The site on this Rap1a immunity protein domain-containing protein from Rhodovastum atsumiense asks a binder to handle two kinds of chemistry at once. Its helices present leucine and valine side chains interspersed with aspartates, while the adjoining loops offer arginines, prolines and exposed backbone. A nanobody has to cover the greasy surface without stranding the polar groups around it. All structures and outcomes here are computed, and no effect on binding has been tested at the bench.

Target: MRRLILSAGVLAAALTGAAQAALTPDTFQIRTAGDLVSLCAPSTSDPNAVAAVHMCQGFLVGAYTVLKTDQEANPRLRLFCTPEPPPSRNDAIAAFITWVNADPSRAALPPVDGVVGYLHQAYPCPVQSSAQTRRK

Starting nanobody: QVKLQESGGGLVQPGESLTLSCAVSVRFFRFFNYGWYRQAPGKQREMVASISFDGSTNYLDSVKGRFTVSRDNTKNTVKLQMNSLKPEDTAIYYCNARYENDLGTVDYWGQGTQVTVSS

The two are predicted to dock like this:
Amino acid sequence: MRRLILSAGVLAAALTGAAQAALTPDTFQIRTAGDLVSLCAPSTSDPNAVAAVHMCQGFLVGAYTVLKTDQEANPRLRLFCTPEPPPSRNDAIAAFITWVNADPSRAALPPVDGVVGYLHQAYPCPVQSSAQTRRK
Amino acid sequence: QVKLQESGGGLVQPGESLTLSCAVSVRFFRFFNYGWYRQAPGKQREMVASISFDGSTNYLDSVKGRFTVSRDNTKNTVKLQMNSLKPEDTAIYYCNARYENDLGTVDYWGQGTQVTVSS
């Protein structure tokens, strides 16, 4: 199983304002982006920290894969434009956590809406406001 | 696909209120811009109110102060609160969802709901 960098001591300092809730079975239901962040950045002393980090990584890989596939099938509805080469997984997860924690209303989002919200802001597609095409 | 379903129309007396609701079946509801349009018999469809994904709103001058548009990103609904209704507000009201990216603009429309203000 992969280890999320968040279980390393490096992330503890970056998340002091955000990672606070004890993990419960309900957290693993991932009903919100806040639940997802709690899984991505658990307290290192939590007995479920390893399970949480693996759940976070699996969720994010799965969500991103589906989002990319949908976007390729429906380019007129694409919401984000990831660069090439893409950021590392650890960097992307750390940035996602920071983005959710920067605004309390983001923690209440459905989890995939949180992921898309982050990707939309971090990797905007070119020329949205001045793109004027006739509706077909 | 995107589906919009309006509800809440009906027959009312002048001065009364109605709340229109639009249930939106779309993936990632919160990234769309929404609007309410109306069309009276023999007239062109006109924008009544709009609400952007960031929450900013715009209103037709004749309804400003009487109508309030809102969105609920958890219930995937858009609402139009219509107060102090007048006979000239009689029309079919349509919900619109608009999305824009670098490849252009797409619009989706509901089937409309009738609002009739008797005189």

Numbering runs sequentially along each chain, without an antibody scheme. At the outset, the nanobody's CDR1 lies mainly against the helices and its CDR3 against the loops. Every replacement is in the nanobody, and each variant is compared with the working design, the best one up to that point.

## Variant 1: Arg27→His/Gly104→Gln

Arg27 in CDR1 forms a salt bridge with the target's Asp70, while Gly104 in CDR3 has no consistent partner. Replacing both gives a much poorer predicted binder. The variant cannot be placed reliably on the target, and this pair alone does not tell us which replacement is responsible.

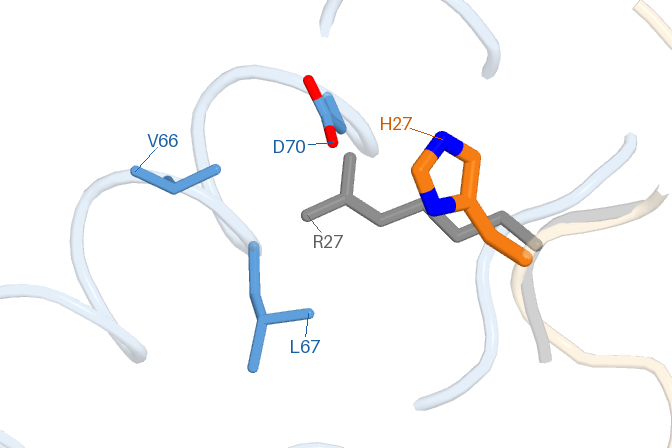
Arg27→His near target Val66, Leu67 and Asp70, overlaid on the earlier pose, with the old side chain gray, the new one orange and target residues blue. In every panel, a dashed line is a polar contact in that particular model; the description keeps to bonds found in a majority of the models.

## Variant 2: Gly104→Asn

This time only Gly104, which makes no lasting contact, is changed. The replacement is predicted to destabilize the complex, and the binding mode becomes uncertain. Contacts offer no explanation, but CDR3 may need a backbone conformation or a tight clearance that suits glycine.

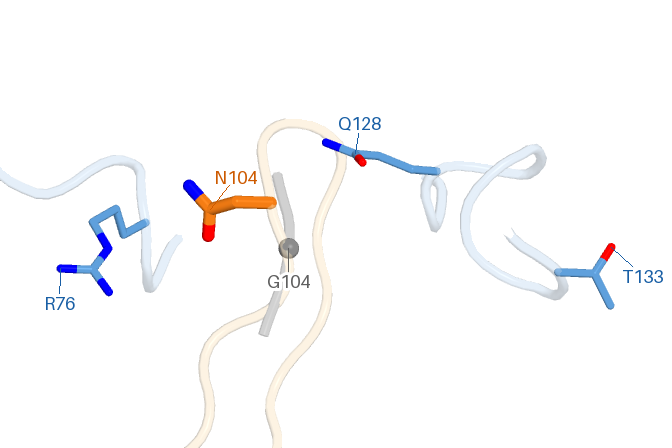
Gly104→Asn with target Arg76, Gln128 and Thr133.

## Variant 3: Arg27→Ser

Serine takes the place of the arginine that pairs with target Asp70. Predicted binding is essentially unchanged, although Ser27 finds no regular partner. The salt bridge seems to be worth little, perhaps because water solvates those charges about as well. Arg27 stays.

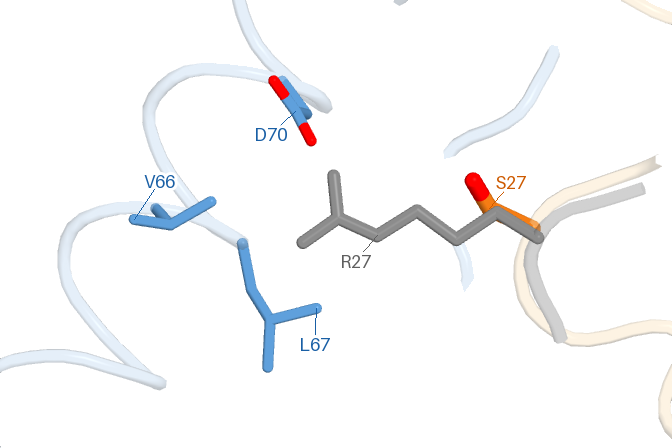
Arg27→Ser with target Val66, Leu67 and Asp70.

## Variant 4: Leu103→Val

Leu103 in CDR3 rests against the target's Pro75 and Arg76. With valine there, the modelled interaction gets stronger, and this becomes the working design. Val103 touches the same residues, so the cause is not evident; a short, β-branched side chain may cover them with less loss of flexibility.

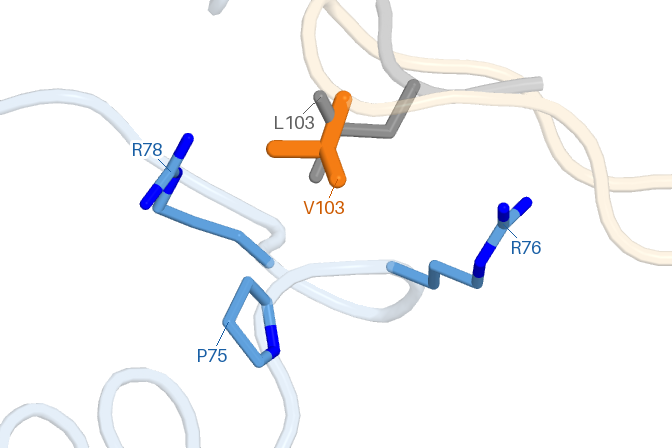
Leu103→Val with target Pro75, Arg76 and Arg78.

## Variant 5: Phe31→Met/Asn101→Asp

Phe31 in CDR1 lies across target Leu79, Val116, Gly117 and His120. Asn101 in CDR3 hydrogen-bonds to the backbone of target Pro75, Arg76 and Arg78. The result is a large predicted loss, with no dependable docking geometry. Methionine lacks the flat ring, and aspartate lacks the amide's hydrogen-bond donor, so either could be at fault.

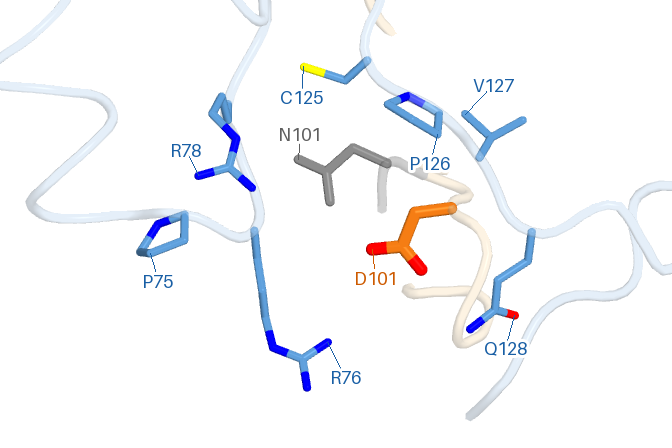
Asn101→Asp, overlaid on the earlier pose, with target Pro75, Arg76, Arg78 and Cys125 to Gln128.

## Variant 6: Phe31→Leu/Gly104→Tyr

Phe31 covers the patch around target Val116, and Gly104 now just grazes target Arg76. Together the replacements are expected to reduce affinity sharply, and the model settles on no clear arrangement. Since losing Gly104 was costly by itself, we cannot pin this on Leu31.

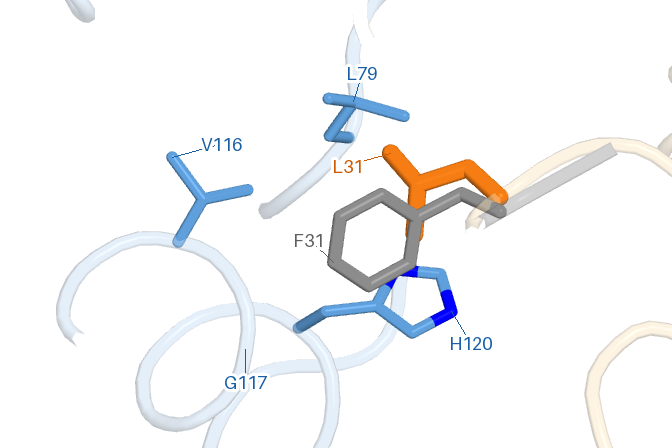
Phe31→Leu, overlaid on the earlier pose, with target Leu79, Val116, Gly117 and His120.

## Variant 7: Thr105→Ile

Thr105 in CDR3 hydrogen-bonds through its backbone to target Arg76. Isoleucine brings neither a predicted gain nor a loss. The bond persists, as suits one that needs no side chain, and the nanobody's Arg30 picks up a salt bridge to target Asp113 without evident benefit. Threonine is kept.

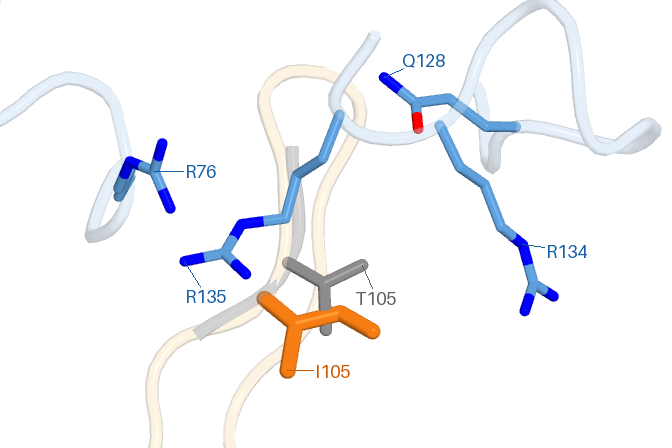
Thr105→Ile with target Arg76, Gln128, Arg134 and Arg135.

## Variant 8: Val106→Ile

Val106 in CDR3 sits against target Arg76 and Leu77. Adding a carbon leaves the modelled interaction about where it was. Ile106 only brushes those residues, suggesting that the extra bulk finds nothing to fill, and it is not adopted.

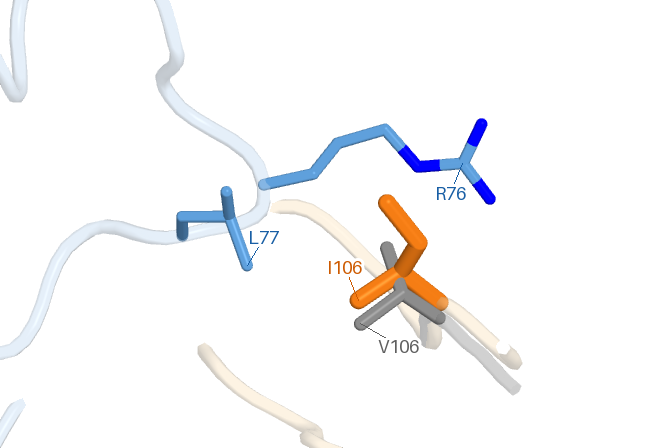
Val106→Ile with target Arg76 and Leu77.

## Variant 9: Phe53→His

Phe53 in CDR2 has no stable contact with the target. The histidine variant is a better predicted binder and takes over as the working design. His53 has no firm partner either, but the nanobody repositions, and its Phe31 loses touch with target Gly117. The contacts do not account for the improvement, which may be indirect.

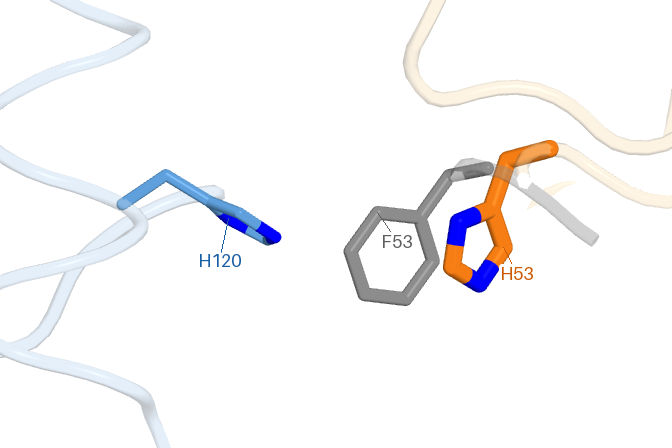
Phe53→His with target His120.

## Variant 10: Phe28→Thr

Phe28 in CDR1 nestles among target Leu67, Leu79, Val112, Asp113 and Val116. Threonine weakens the modelled interaction. It reaches only Leu79, and the nanobody also loses the Arg27 salt bridge to target Asp70 and the Val106 contact with target Leu77. A small polar side chain probably leaves this largely hydrophobic patch underfilled.

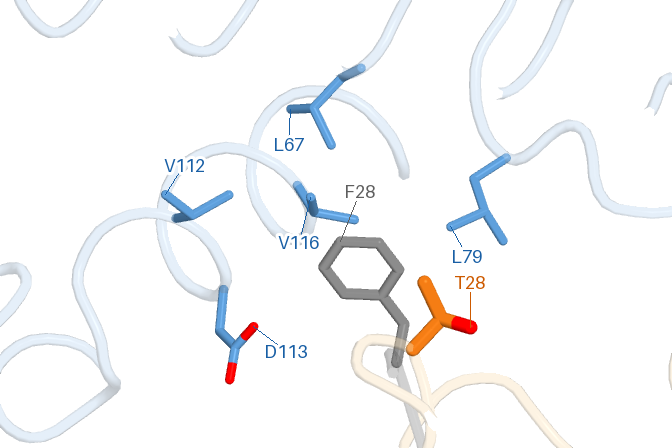
Phe28→Thr with target Leu67, Leu79, Val112, Asp113 and Val116.

## Variant 11: Tyr99→Leu/Val106→His

Tyr99 in CDR3 contacts target Leu77 and Leu79 and hydrogen-bonds to the backbone of target Arg78; Val106 touches target Arg76 and Leu77. The pair is predicted to stabilize the complex, and both are carried forward.

Leu99 keeps the leucine contacts without the hydrogen bond, while His106 lies against Arg76 and hydrogen-bonds to it. The nanobody's Arg30, Phe31 and Phe32 gain contacts with target Asp113, Gly117 and Leu77, respectively. Its Phe28 leaves Asp113, and its Asn101 and Val103 no longer press against Arg76. The interface seems to resettle, and neither replacement can be credited alone.

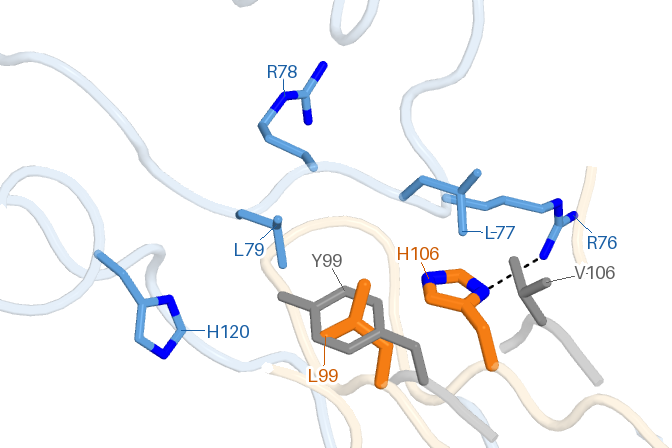
Tyr99→Leu/Val106→His with target Arg76, Leu77, Arg78, Leu79 and His120.

## Variant 12: His106→Tyr

His106 both leans on target Arg76 and hydrogen-bonds to it. Tyrosine is expected to leave affinity much the same. Its ring still meets the arginine but the hydrogen bond is gone, which suggests that bond is dispensable. Histidine remains.

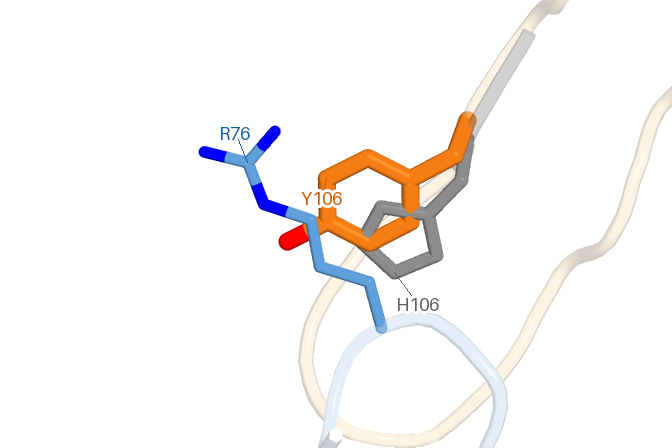
His106→Tyr with target Arg76.

## Variant 13: Asn101→Ile

Asn101 bonds to the backbone of target Pro75, Arg76 and Arg78, and its own backbone pairs with that of target Gln128. Isoleucine produces a large predicted loss, and no trustworthy placement emerges. A hydrocarbon side chain cannot satisfy the loop's peptide groups, so a likely anchor is gone.

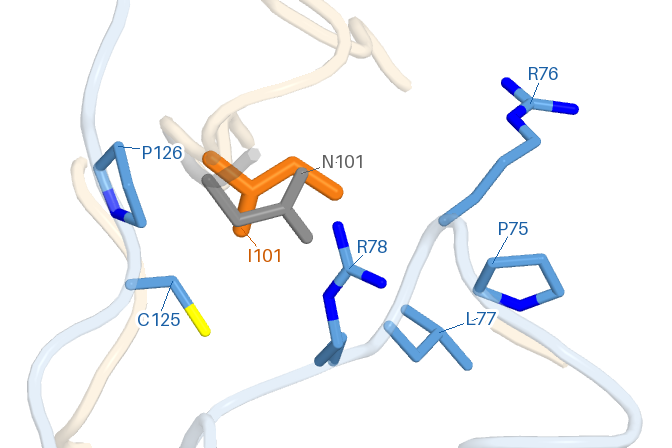
Asn101→Ile with target Pro75 to Arg78, Cys125 and Pro126.

## Variant 14: Phe28→Met

Phe28 now contacts target Leu67, Leu79, Val112 and Val116. Methionine makes a poorer predicted binder, retaining Leu79 and Val116 but missing Leu67 and Val112. Taken with threonine, this suggests that hydrophobicity is not enough and the patch needs the breadth of a ring.

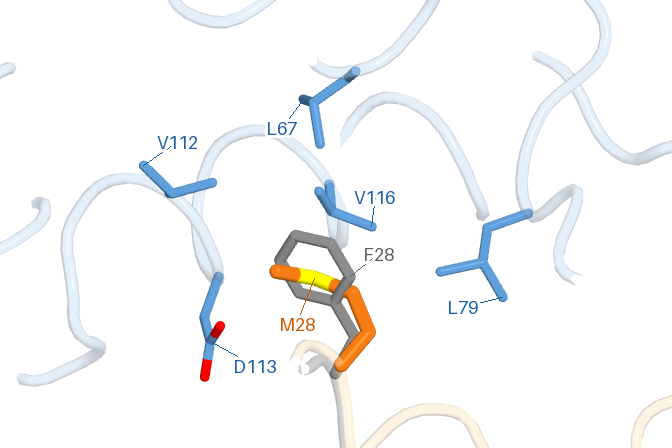
Phe28→Met with target Leu67, Leu79, Val112, Asp113 and Val116.

## Variant 15: Leu99→Val

Leu99 lies against target Leu77 and Leu79. Shortening it is expected to enhance affinity, and Val99 enters the working design. Valine touches only Leu77, while the nanobody's Phe32 takes up Leu79. Its Phe31 trades target His120 for Asp113, His53 reaches His120, and Asp102 releases target Cys125. The smaller side chain may give the neighboring rings room to seat better.

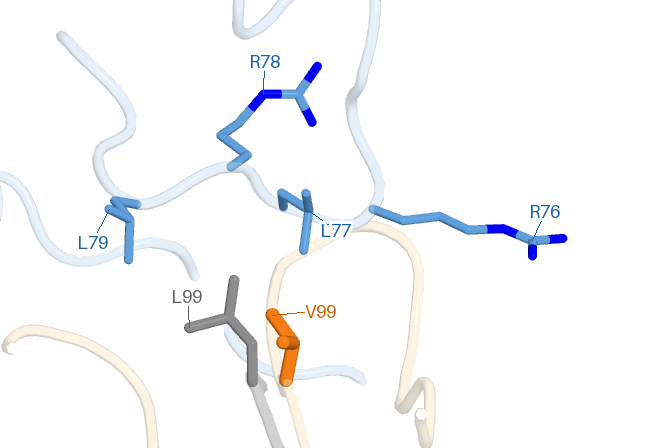
Leu99→Val with target Arg76, Leu77, Arg78 and Leu79.

## Variant 16: Glu100→Lys/Asn101→Tyr

In CDR3, Glu100 touches target Val127, and Asn101 holds the backbone of target Pro75, Arg76 and Arg78. The modelled interaction becomes far weaker, with the nanobody's position unresolved. Losing the asparagine could suffice, given the isoleucine result, so the effect of the charge reversal remains unknown.

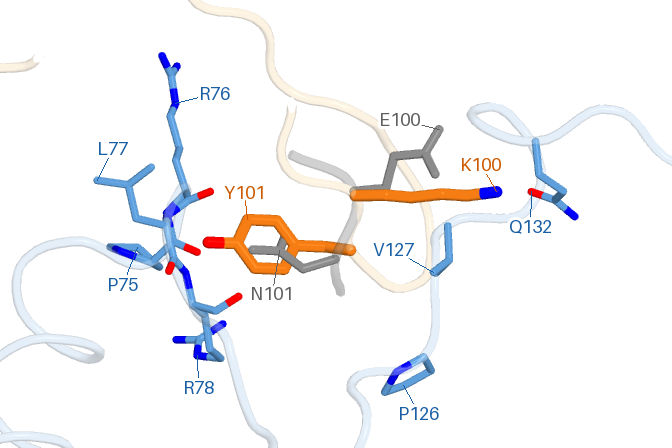
Glu100→Lys/Asn101→Tyr, overlaid on the earlier pose, with target Pro75 to Arg78, Pro126, Val127 and Gln132.

## Variant 17: Asn101→Trp

Tryptophan replaces the amide that bonds to the target's Pro75, Arg76 and Arg78 backbone. This is predicted to destabilize the complex severely. The nanobody moves, and Trp101 meets target Leu79, His120, Pro124, Cys125 and Val127, with a backbone bond to Gln128. The nanobody's Glu100 and Thr105 find target His120 and Ser130, while its Phe32, His53 and Asp102 lose their packing against target Leu79, His120 and Arg78, respectively. Broad new contact apparently cannot make up for the asparagine's hydrogen bonds and the fit that went with them.

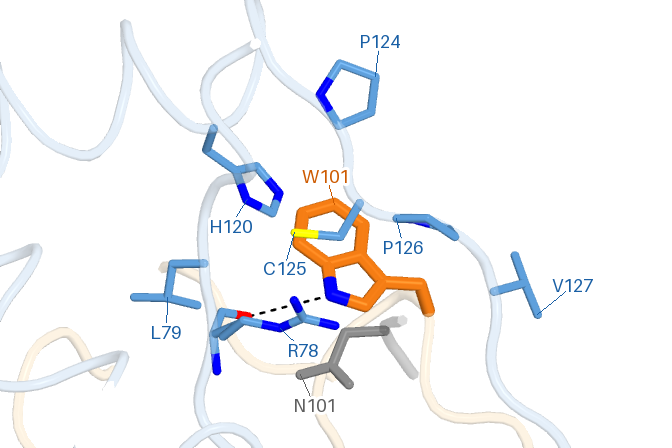
Asn101→Trp, with the old binder overlaid on the new pose, near target Arg78, Leu79, His120 and Pro124 to Val127.

## Variant 18: Phe31→Tyr

Phe31 spans target Leu79, Asp113, Val116 and Gly117. With tyrosine, predicted binding holds level. The ring keeps those contacts and the residue adds a hydrogen bond to the Asp113 backbone, which may merely repay the cost of stripping water from the hydroxyl. Phenylalanine is retained.

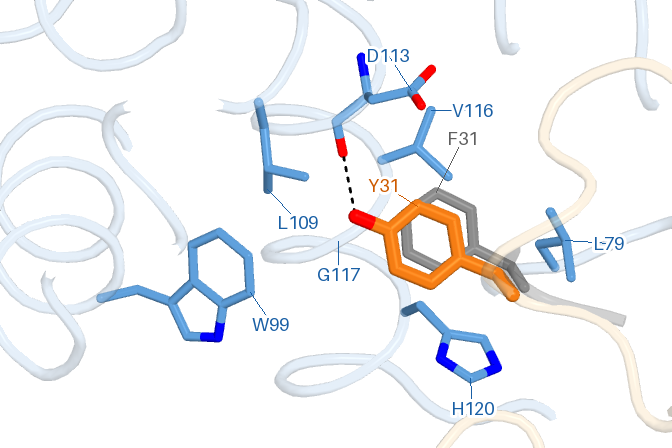
Phe31→Tyr with target Leu79, Trp99, Leu109, Asp113, Val116, Gly117 and His120.

## What this target wants

The best design overall is variant 15, carrying Phe53→His/Tyr99→Val/Leu103→Val/Val106→His relative to the start. It is a much better predicted binder than the starting nanobody, and its interface is modelled with confidence.

Final nanobody: QVKLQESGGGLVQPGESLTLSCAVSVRFFRFFNYGWYRQAPGKQREMVASISHDGSTNYLDSVKGRFTVSRDNTKNTVKLQMNSLKPEDTAIYYCNARVENDVGTHDYWGQGTQVTVSS

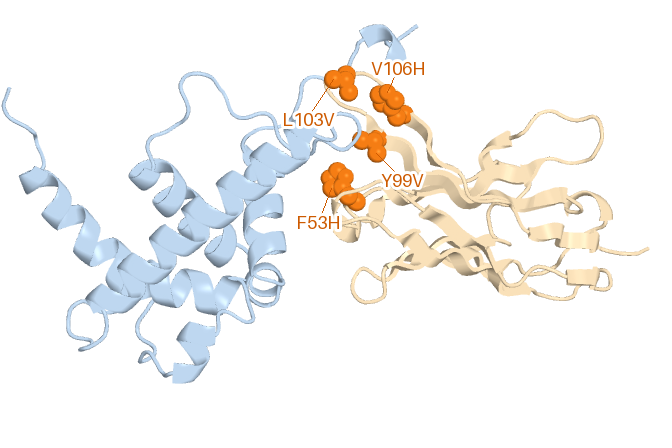
The final complex, with the target pale blue, the nanobody pale orange and side chains that differ from the start as orange spheres.

The predictions favor aromatic CDR1 side chains over the target's hydrophobic surface. Phe28 covers target Leu67, Leu79, Val112 and Val116 better than threonine or methionine does. Position 31 accepts phenylalanine or tyrosine, though nonaromatic residues were only tried there in pairs. Phe32, never varied, covers target Leu77 and Leu79.

In CDR3, the models favor Asn101 against the backbone of target Pro75, Arg76 and Arg78, and glycine at 104. Beside them, the untested Asp102 forms a salt bridge with target Arg78. Compact valines are preferred to leucines at 99 and 103, and in CDR2 histidine is preferred to phenylalanine at 53. Positions 105 and 106 tolerate some variety, as does 27 when changed to serine.

The changes to avoid, by these predictions, are removing the ring at 28, adding a side chain at 104 and, above all, trading the amide at 101 for hydrophobic bulk. An extra salt bridge or hydrogen bond elsewhere should not be expected to improve affinity on its own.